Designing a nanobody against a ketosteroid isomerase-related protein

The target is a ketosteroid isomerase-related protein from Actinomycetota.

Target sequence: MGEAREITDRLLDAYIAGDRDALVRLYATDAVAETPDAPRIEGGTAIADYLMAVRRAFPDAGRESTTRYESGDTAIDEGFFVGTHTEALITAEGLEVPPTGRSVRLRECNIVTVKDGMAVSHRQYFDQLDLMSQLGLVEPGGDTGSSRDAPSTDTSR

Starting nanobody, numbered sequentially along the chain: QVQLQESGGGLVQAGSSLRLACAATGSTFNIVIMGWYRQAPGKQRGMVAIIQPDGETHYADSVKGRFTISRDNAKNTVYLQMNSLKPEDTATYYCHALSVSIGGRKIPLGNYWGQGTQVTVSS

Backbone model:
Amino acid sequence: MGEAREITDRLLDAYIAGDRDALVRLYATDAVAETPDAPRIEGGTAIADYLMAVRRAFPDAGRESTTRYESGDTAIDEGFFVGTHTEALITAEGLEVPPTGRSVRLRECNIVTVKDGMAVSHRQYFDQLDLMSQLGLVEPGGDTGSSRDAPSTDTSR
Amino acid sequence: QVQLQESGGGLVQAGSSLRLACAATGSTFNIVIMGWYRQAPGKQRGMVAIIQPDGETHYADSVKGRFTISRDNAKNTVYLQMNSLKPEDTATYYCHALSVSIGGRKIPLGNYWGQGTQVTVSS
Repeated sequence: MGEAREITDRLLDAYIAGDRDALVRLYATDAVAETPDAPRIEGGTAIADYLMAVRRAFPDAGRESTTRYESGDTAIDEGFFVGTHTEALITAEGLEVPPTGRSVRLRECNIVTVKDGMAVSHRQYFDQLDLMSQLGLVEPGGDTGSSRDAPSTDTSR
Repeated sequence: QVQLQESGGGLVQAGSSLRLACAATGSTFNIVIMGWYRQAPGKQRGMVAIIQPDGETHYADSVKGRFTISRDNAKNTVYLQMNSLKPEDTATYYCHALSVSIGGRKIPLGNYWGQGTQVTVSS
């Protein structure tokens, strides 16, 4: 197990624990992150704050079924982000997504490059449409959400 | 653009009921969540209740069992039935709508707020 793997494991553990101070220490001051909904986050403090905003929206956040790889200075984590959306999520643009009460199990990949004992690059991949669908904000496979999805035999109780 | 218009606020005695309504007009076709927030003097605005298009709801703990949110999707109107009102429920109540548009690889979000309606509950 190399340094990249060790730092990445601590980083993900700190994120799930909601430990902002640990996150700030684990990212280099000039670290850069990229995610589907935040295409460039510059600075270790800014990355930690982004992660904490997500963590606050899902107070029971966790990770499941992680597959871990390492190649040189880069660690790769494949797994699922799990949590229940019970607090508002404020996007980087200042938009509020109201607490939906929905639980998610979102497949994601995290690619972290480490130099001198600190994360300098973090790329995160996940399907935004899948996330929105699990949160009930769009219908799976539909454009507009126009559907005849009323239960055929369900009592309206 | 979406416009939200609240109605139904007023001054009532503790233990009374009120029903708020919020109608959405304009480019309403992408609205996915409607809800009610409230703000008392000196406090931050807080979620009271939200409802999704399929009828799923979420309530603040302080109003569970007393307030009921409902939605008429055909009219893009949301209602808040407020029963067993307490002086602590005194606030300005704001209607909120979240829109979600699907286009390419981006999913743009929109927030819309009404002007608010006053609810005052006296002892």

All structures and binding effects here are computed predictions, not measurements.

Do the binder changes F29->T and L98->W weaken or strengthen its grip? They greatly weaken the predicted grip. In the baseline, the best design so far, L98 in CDR3 rests against target P98 and L137, while F29 in CDR1 only grazes target T144. The candidate has no reliable pose. Tryptophan may be too bulky here, but its effect cannot be separated from that of F29->T.

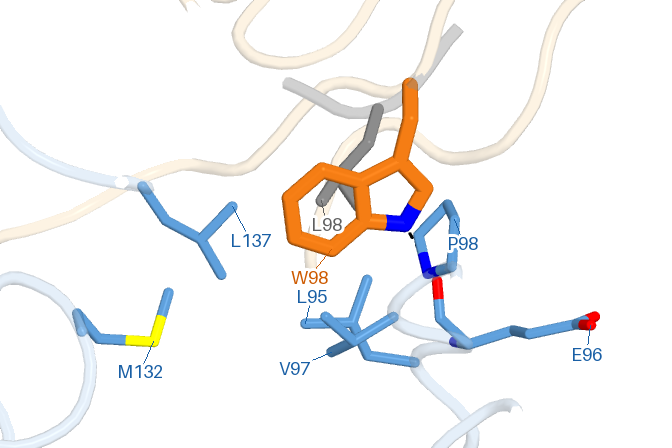
L98->W near target P98 and L137, with the old side chain gray, the new one orange and target residues blue. In every panel, a dashed line is a polar contact in that particular model; the text counts only contacts that most of the models share.

Would one expect V100->S with L109->F to bind less well than the baseline? Yes, the predicted binding is weaker. These CDR3 residues begin at the edge of greasy surfaces, V100 by target L137 and V138, and L109 by target T91, L95 and V97. Serine is more polar and phenylalanine larger, but without a dependable pose the cause stays open.

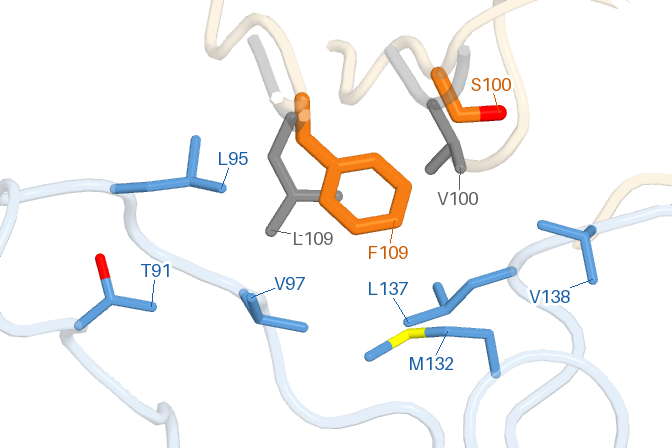
V100->S and L109->F near target L95, V97, L137 and V138.

Is V100->F alone an upgrade? No, it is a predicted downgrade. Valine only brushes target L137 and V138, and the candidate cannot be placed with confidence. A light contact evidently need not mean there is room for an aromatic ring.

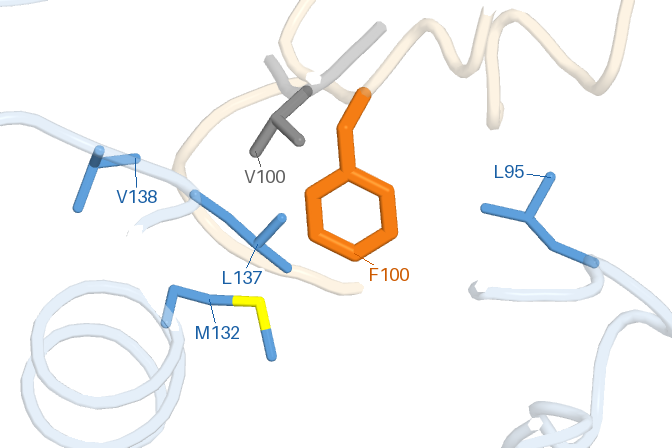
V100->F near target M132, L137 and V138.

Does V100->P loosen or tighten the grip? Neither, the predicted grip is essentially unchanged. The binder shifts and the proline meets target P151. Binder L98 and I107 reach target L95, while contacts with target P98, V138 and L129 are lost. Gains and losses seem to cancel, and the starting design remains the baseline.

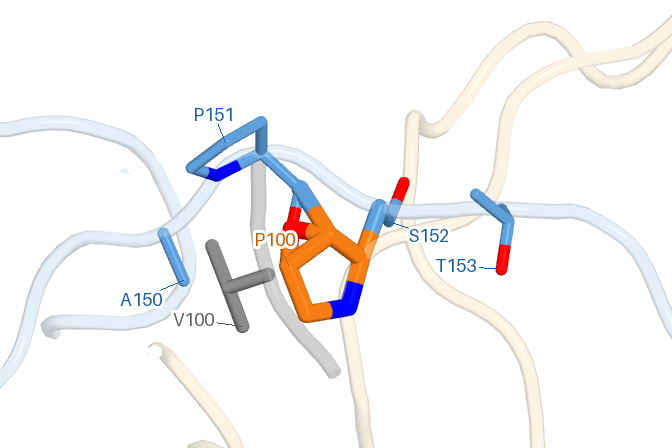
V100->P near target P151, with the old binder overlaid on the new pose.

Should H58->R, S101->E and G103->T together bind less well than the baseline? No, better binding is expected. In CDR2, H58 leans on target P99, whereas the longer arginine hydrogen-bonds to that proline's backbone and lies along target T100 and G101. Binder Q52 also gains contact with T100. Binder positions 101 and 103 make no lasting contact before or after, so arginine is the likeliest contributor, though it is not tested alone. All three changes carry forward.

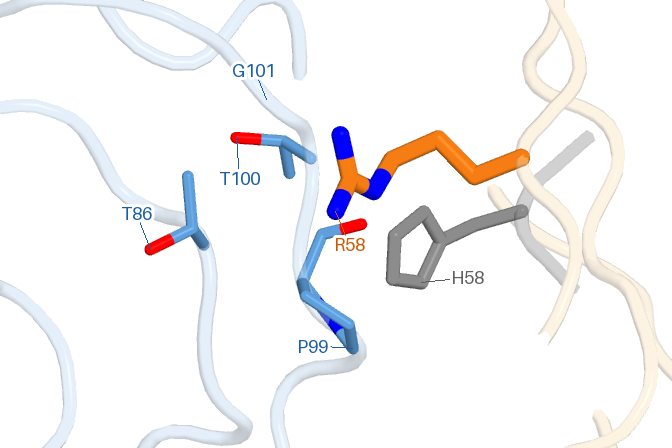
H58->R beside target P99, T100 and G101.

Is I107->V with N111->D an upgrade? Yes, a predicted upgrade. In CDR3, the smaller V107 keeps isoleucine's contacts with target Q128, L129 and M132, and its backbone adds a hydrogen bond to Q128. Binder D111 still touches target L95 and bonds to the backbone of E96, but stops packing against that glutamate. Binder R105 gains a salt bridge to target D127, while binder Q52 loses its hydrogen bond to target R102. The pair may seat CDR3 better against the target helix, and both join the baseline.

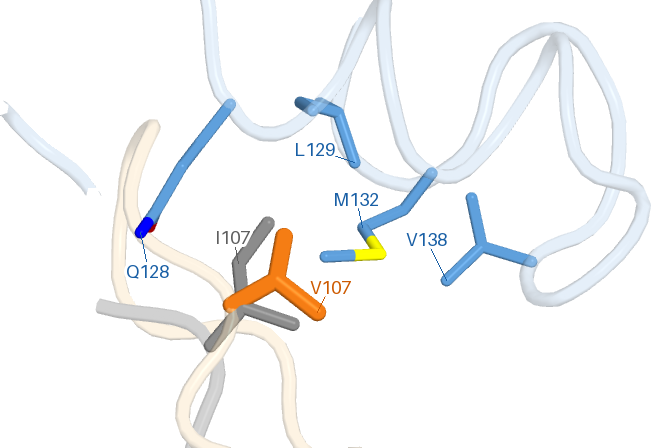
I107->V beside target Q128, L129 and M132.

Does I102->V weaken or strengthen the hold? Neither, the modelled hold is about the same. This CDR3 residue keeps target L129 and V138 and gives up D143, suggesting that the hydrophobic contacts matter more than the extra reach. The baseline keeps isoleucine.

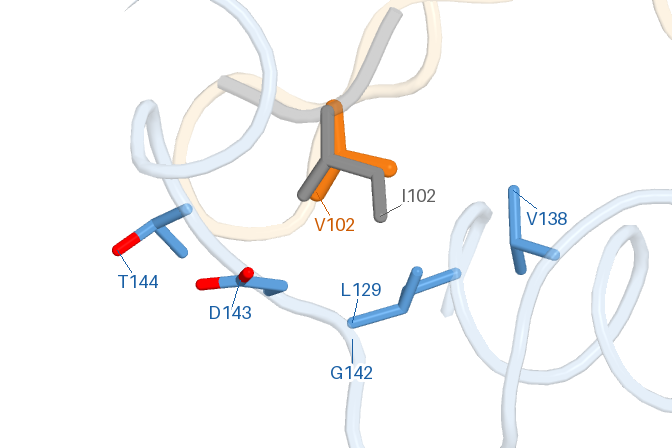
I102->V near target L129, V138 and D143, with the old binder overlaid on the new pose.

Would the Q52->M candidate be expected to bind less well than the baseline? No, it is predicted to bind better. In the baseline, this CDR2 glutamine touches target T100 and hydrogen-bonds to its backbone. Methionine keeps the contact without the bond, and binder E56 gains a salt bridge to target R102. A flexible nonpolar side chain may cost less to bury here, or may let the nearby charges pair up. M52 carries forward.

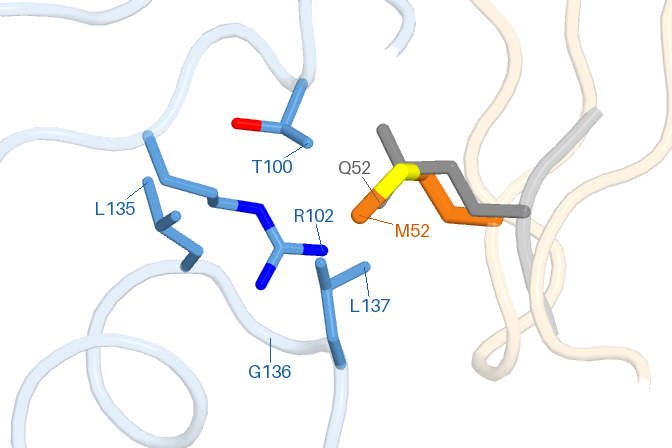
Q52->M near target T100, R102 and L137.

Is I33->Y with I102->T an upgrade? No, it is computed to be a downgrade. In CDR1, I33 touches target P98 and L137, but tyrosine keeps only P98. The small, polar T102 loses isoleucine's hold on target L129, V138, G142 and D143, and the bridge from binder R105 to target D127 disappears. Since the similarly sized valine is tolerated at 102, polarity is a plausible culprit, although tyrosine may share the blame.

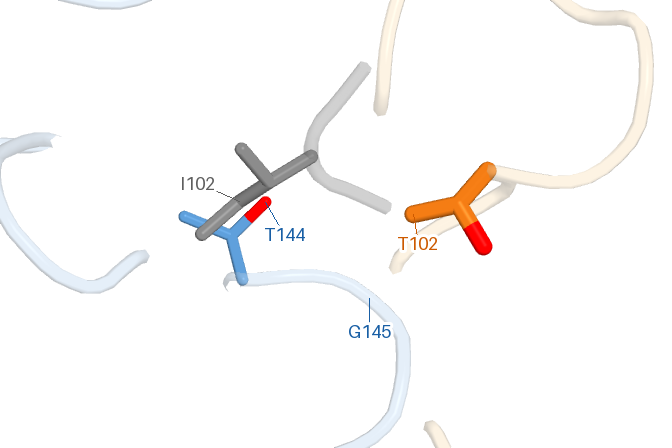
I102->T near target T144 and G145, with the old binder overlaid on the new pose.

Do M52->Q, R105->G and D111->E weaken or strengthen the grip? They are predicted to weaken it sharply. Binder R105 pairs with target D127, rests on target L129 and shares a backbone hydrogen bond with it, while glycine merely skims target Q128. Q52 trades packing on target T100 for a bond to its backbone, undoing an earlier gain, and E111 keeps aspartate's contacts. Losing the arginine and loosening the loop with glycine probably add to the cost of losing methionine.

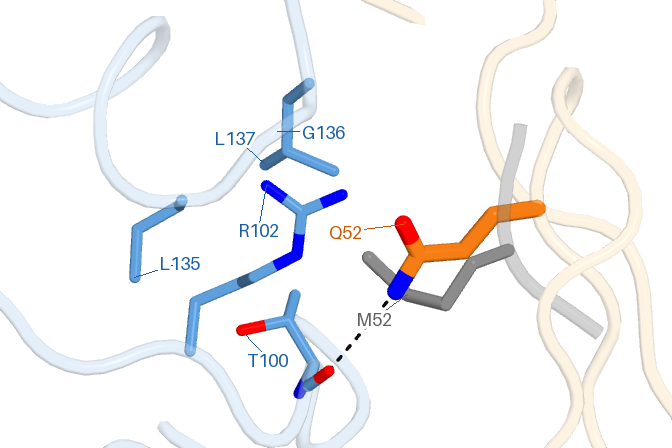
M52->Q near target T100 and R102.

Would H96->R be expected to bind less well than the baseline? Yes, it is predicted to bind more weakly. Binder H96 in CDR3 fits against target E96 and P98 and hydrogen-bonds to the glutamate's backbone. Arginine keeps the bond but loses the packing, and binder D111 and R105 lose their bonds to the target backbone. Even beside an acidic residue, the compact ring seems more useful than a full positive charge.

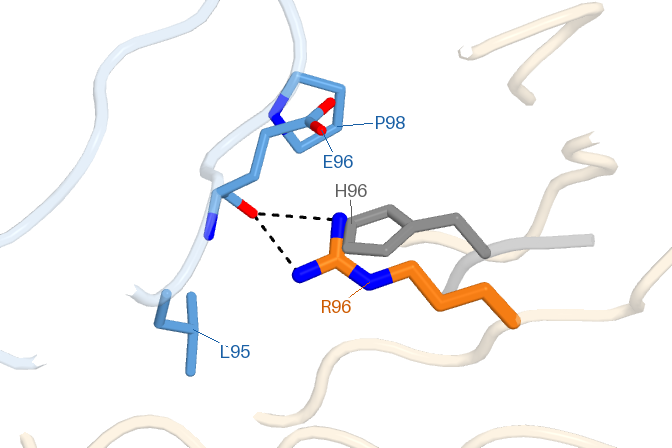
Binder H96->R beside target L95, E96 and P98.

Are F29->S, I33->L and D54->S an upgrade? No, more of a predicted sidegrade. S29 gives up a faint touch on target S146, L33 keeps target P98 but not L137, and S54 loses aspartate's salt bridge to target R102. Binder P53 and L98 pick up L137, although L98 leaves target V97 and P98. That repacking may compensate, and binder E56 may be partner enough for R102. None of these changes is kept.

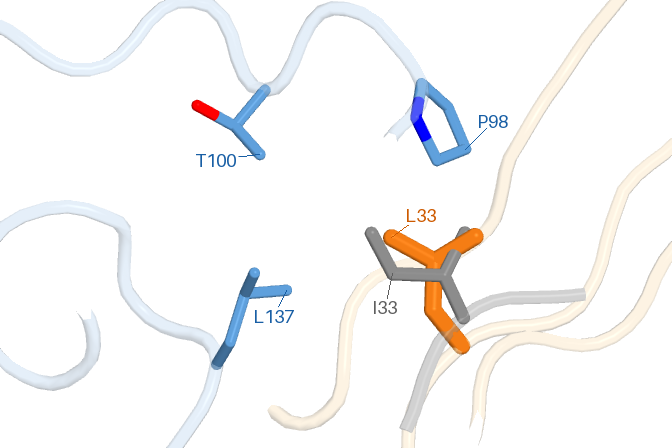
I33->L near target P98, T100 and L137.

Do P53->F, R105->N and D111->N loosen or tighten the hold? They loosen the predicted hold. F53 in CDR2 turns a glancing contact with target L137 into real packing, and N111 regains contact with target E96. But N105 loses arginine's links to target D127 and L129, and binder L109 slips off target L95. This again points to R105, without isolating it.

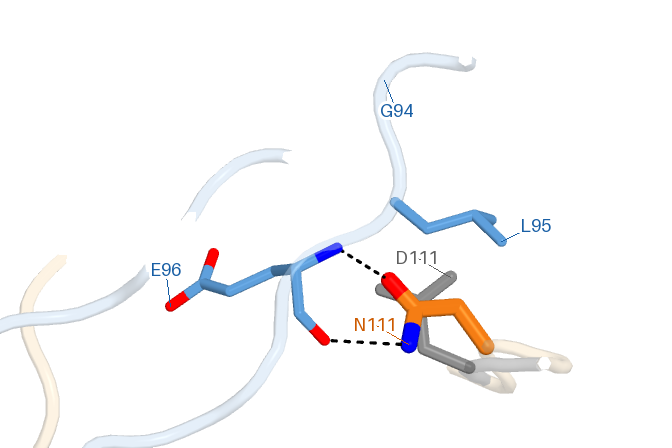
D111->N beside target G94, L95 and E96.

Should G110->E bind less well than the baseline? No, comparable binding is expected. Glycine and glutamate alike hardly reach target L95 from this CDR3 position, so the added charge appears to find no partner. Glycine stays.

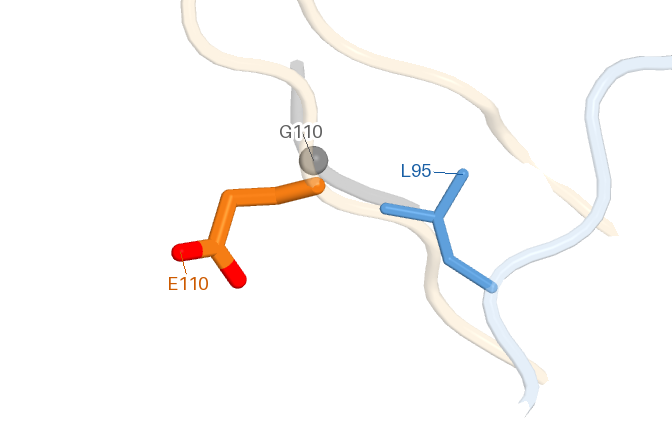
G110->E near target L95.

Is the combination of H96->K, V100->L and D111->L an upgrade? No, it is a large predicted downgrade. L100 does settle onto target M132, L137 and V138, where valine makes little contact. However, K96 loses histidine's packing on target E96 and P98, and L111 loses aspartate's bond to the E96 backbone. The binder shifts, and its framework residue Y37 stops packing on that glutamate. Extra hydrophobic contact apparently cannot make up for the disruption along the target strand.

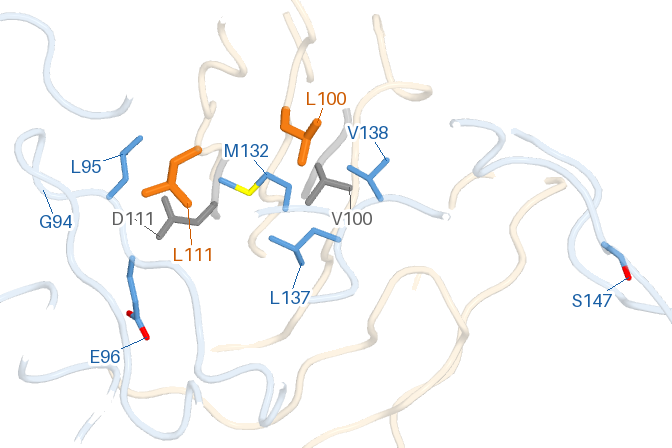
V100->L and D111->L near target L95, E96, M132, L137 and V138.

The best design overall carries Q52->M, H58->R, S101->E, G103->T, I107->V and N111->D. It is predicted to bind far better than the start, with a confidently modelled interface.

Final sequence: QVQLQESGGGLVQAGSSLRLACAATGSTFNIVIMGWYRQAPGKQRGMVAIIMPDGETRYADSVKGRFTISRDNAKNTVYLQMNSLKPEDTATYYCHALSVEITGRKVPLGDYWGQGTQVTVSS

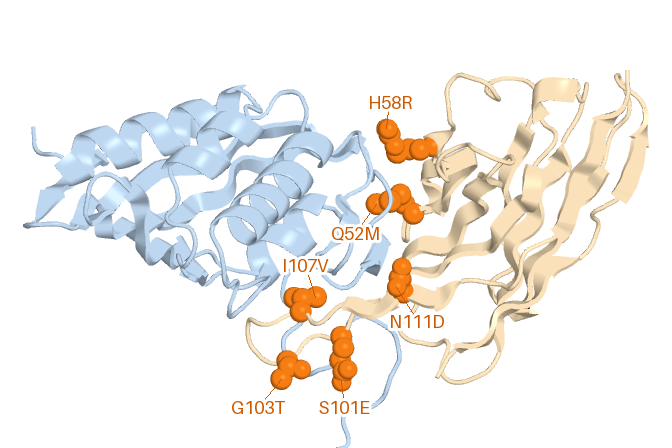
The final complex, with the target pale blue, the binder pale orange and side chains that differ from the start as orange spheres.

The predictions favor a binder that follows the target from L95 to R102. Binder I33, M47, I50 and L98 give hydrophobic cover to target P98 and P99, and methionine beats glutamine at 52 against target T100. Binder Y37 holds target E96, while H96, D111 and R58 offer hydrogen bonds to the target backbone. Acidic residues at binder 54 and 56 meet target R102, though D54 appears dispensable.

Around the target's Q128 to M132 helix, the predictions favor aliphatic side chains at binder 102, 107 and 109, with arginine at 105 to reach target D127. They disfavor phenylalanine at binder 100 and a long basic side chain at 96. On the less certain evidence of combined changes, they also argue against a bulky ring at binder 98, a polar residue at 102, a nonpolar one at 111, and giving up R105.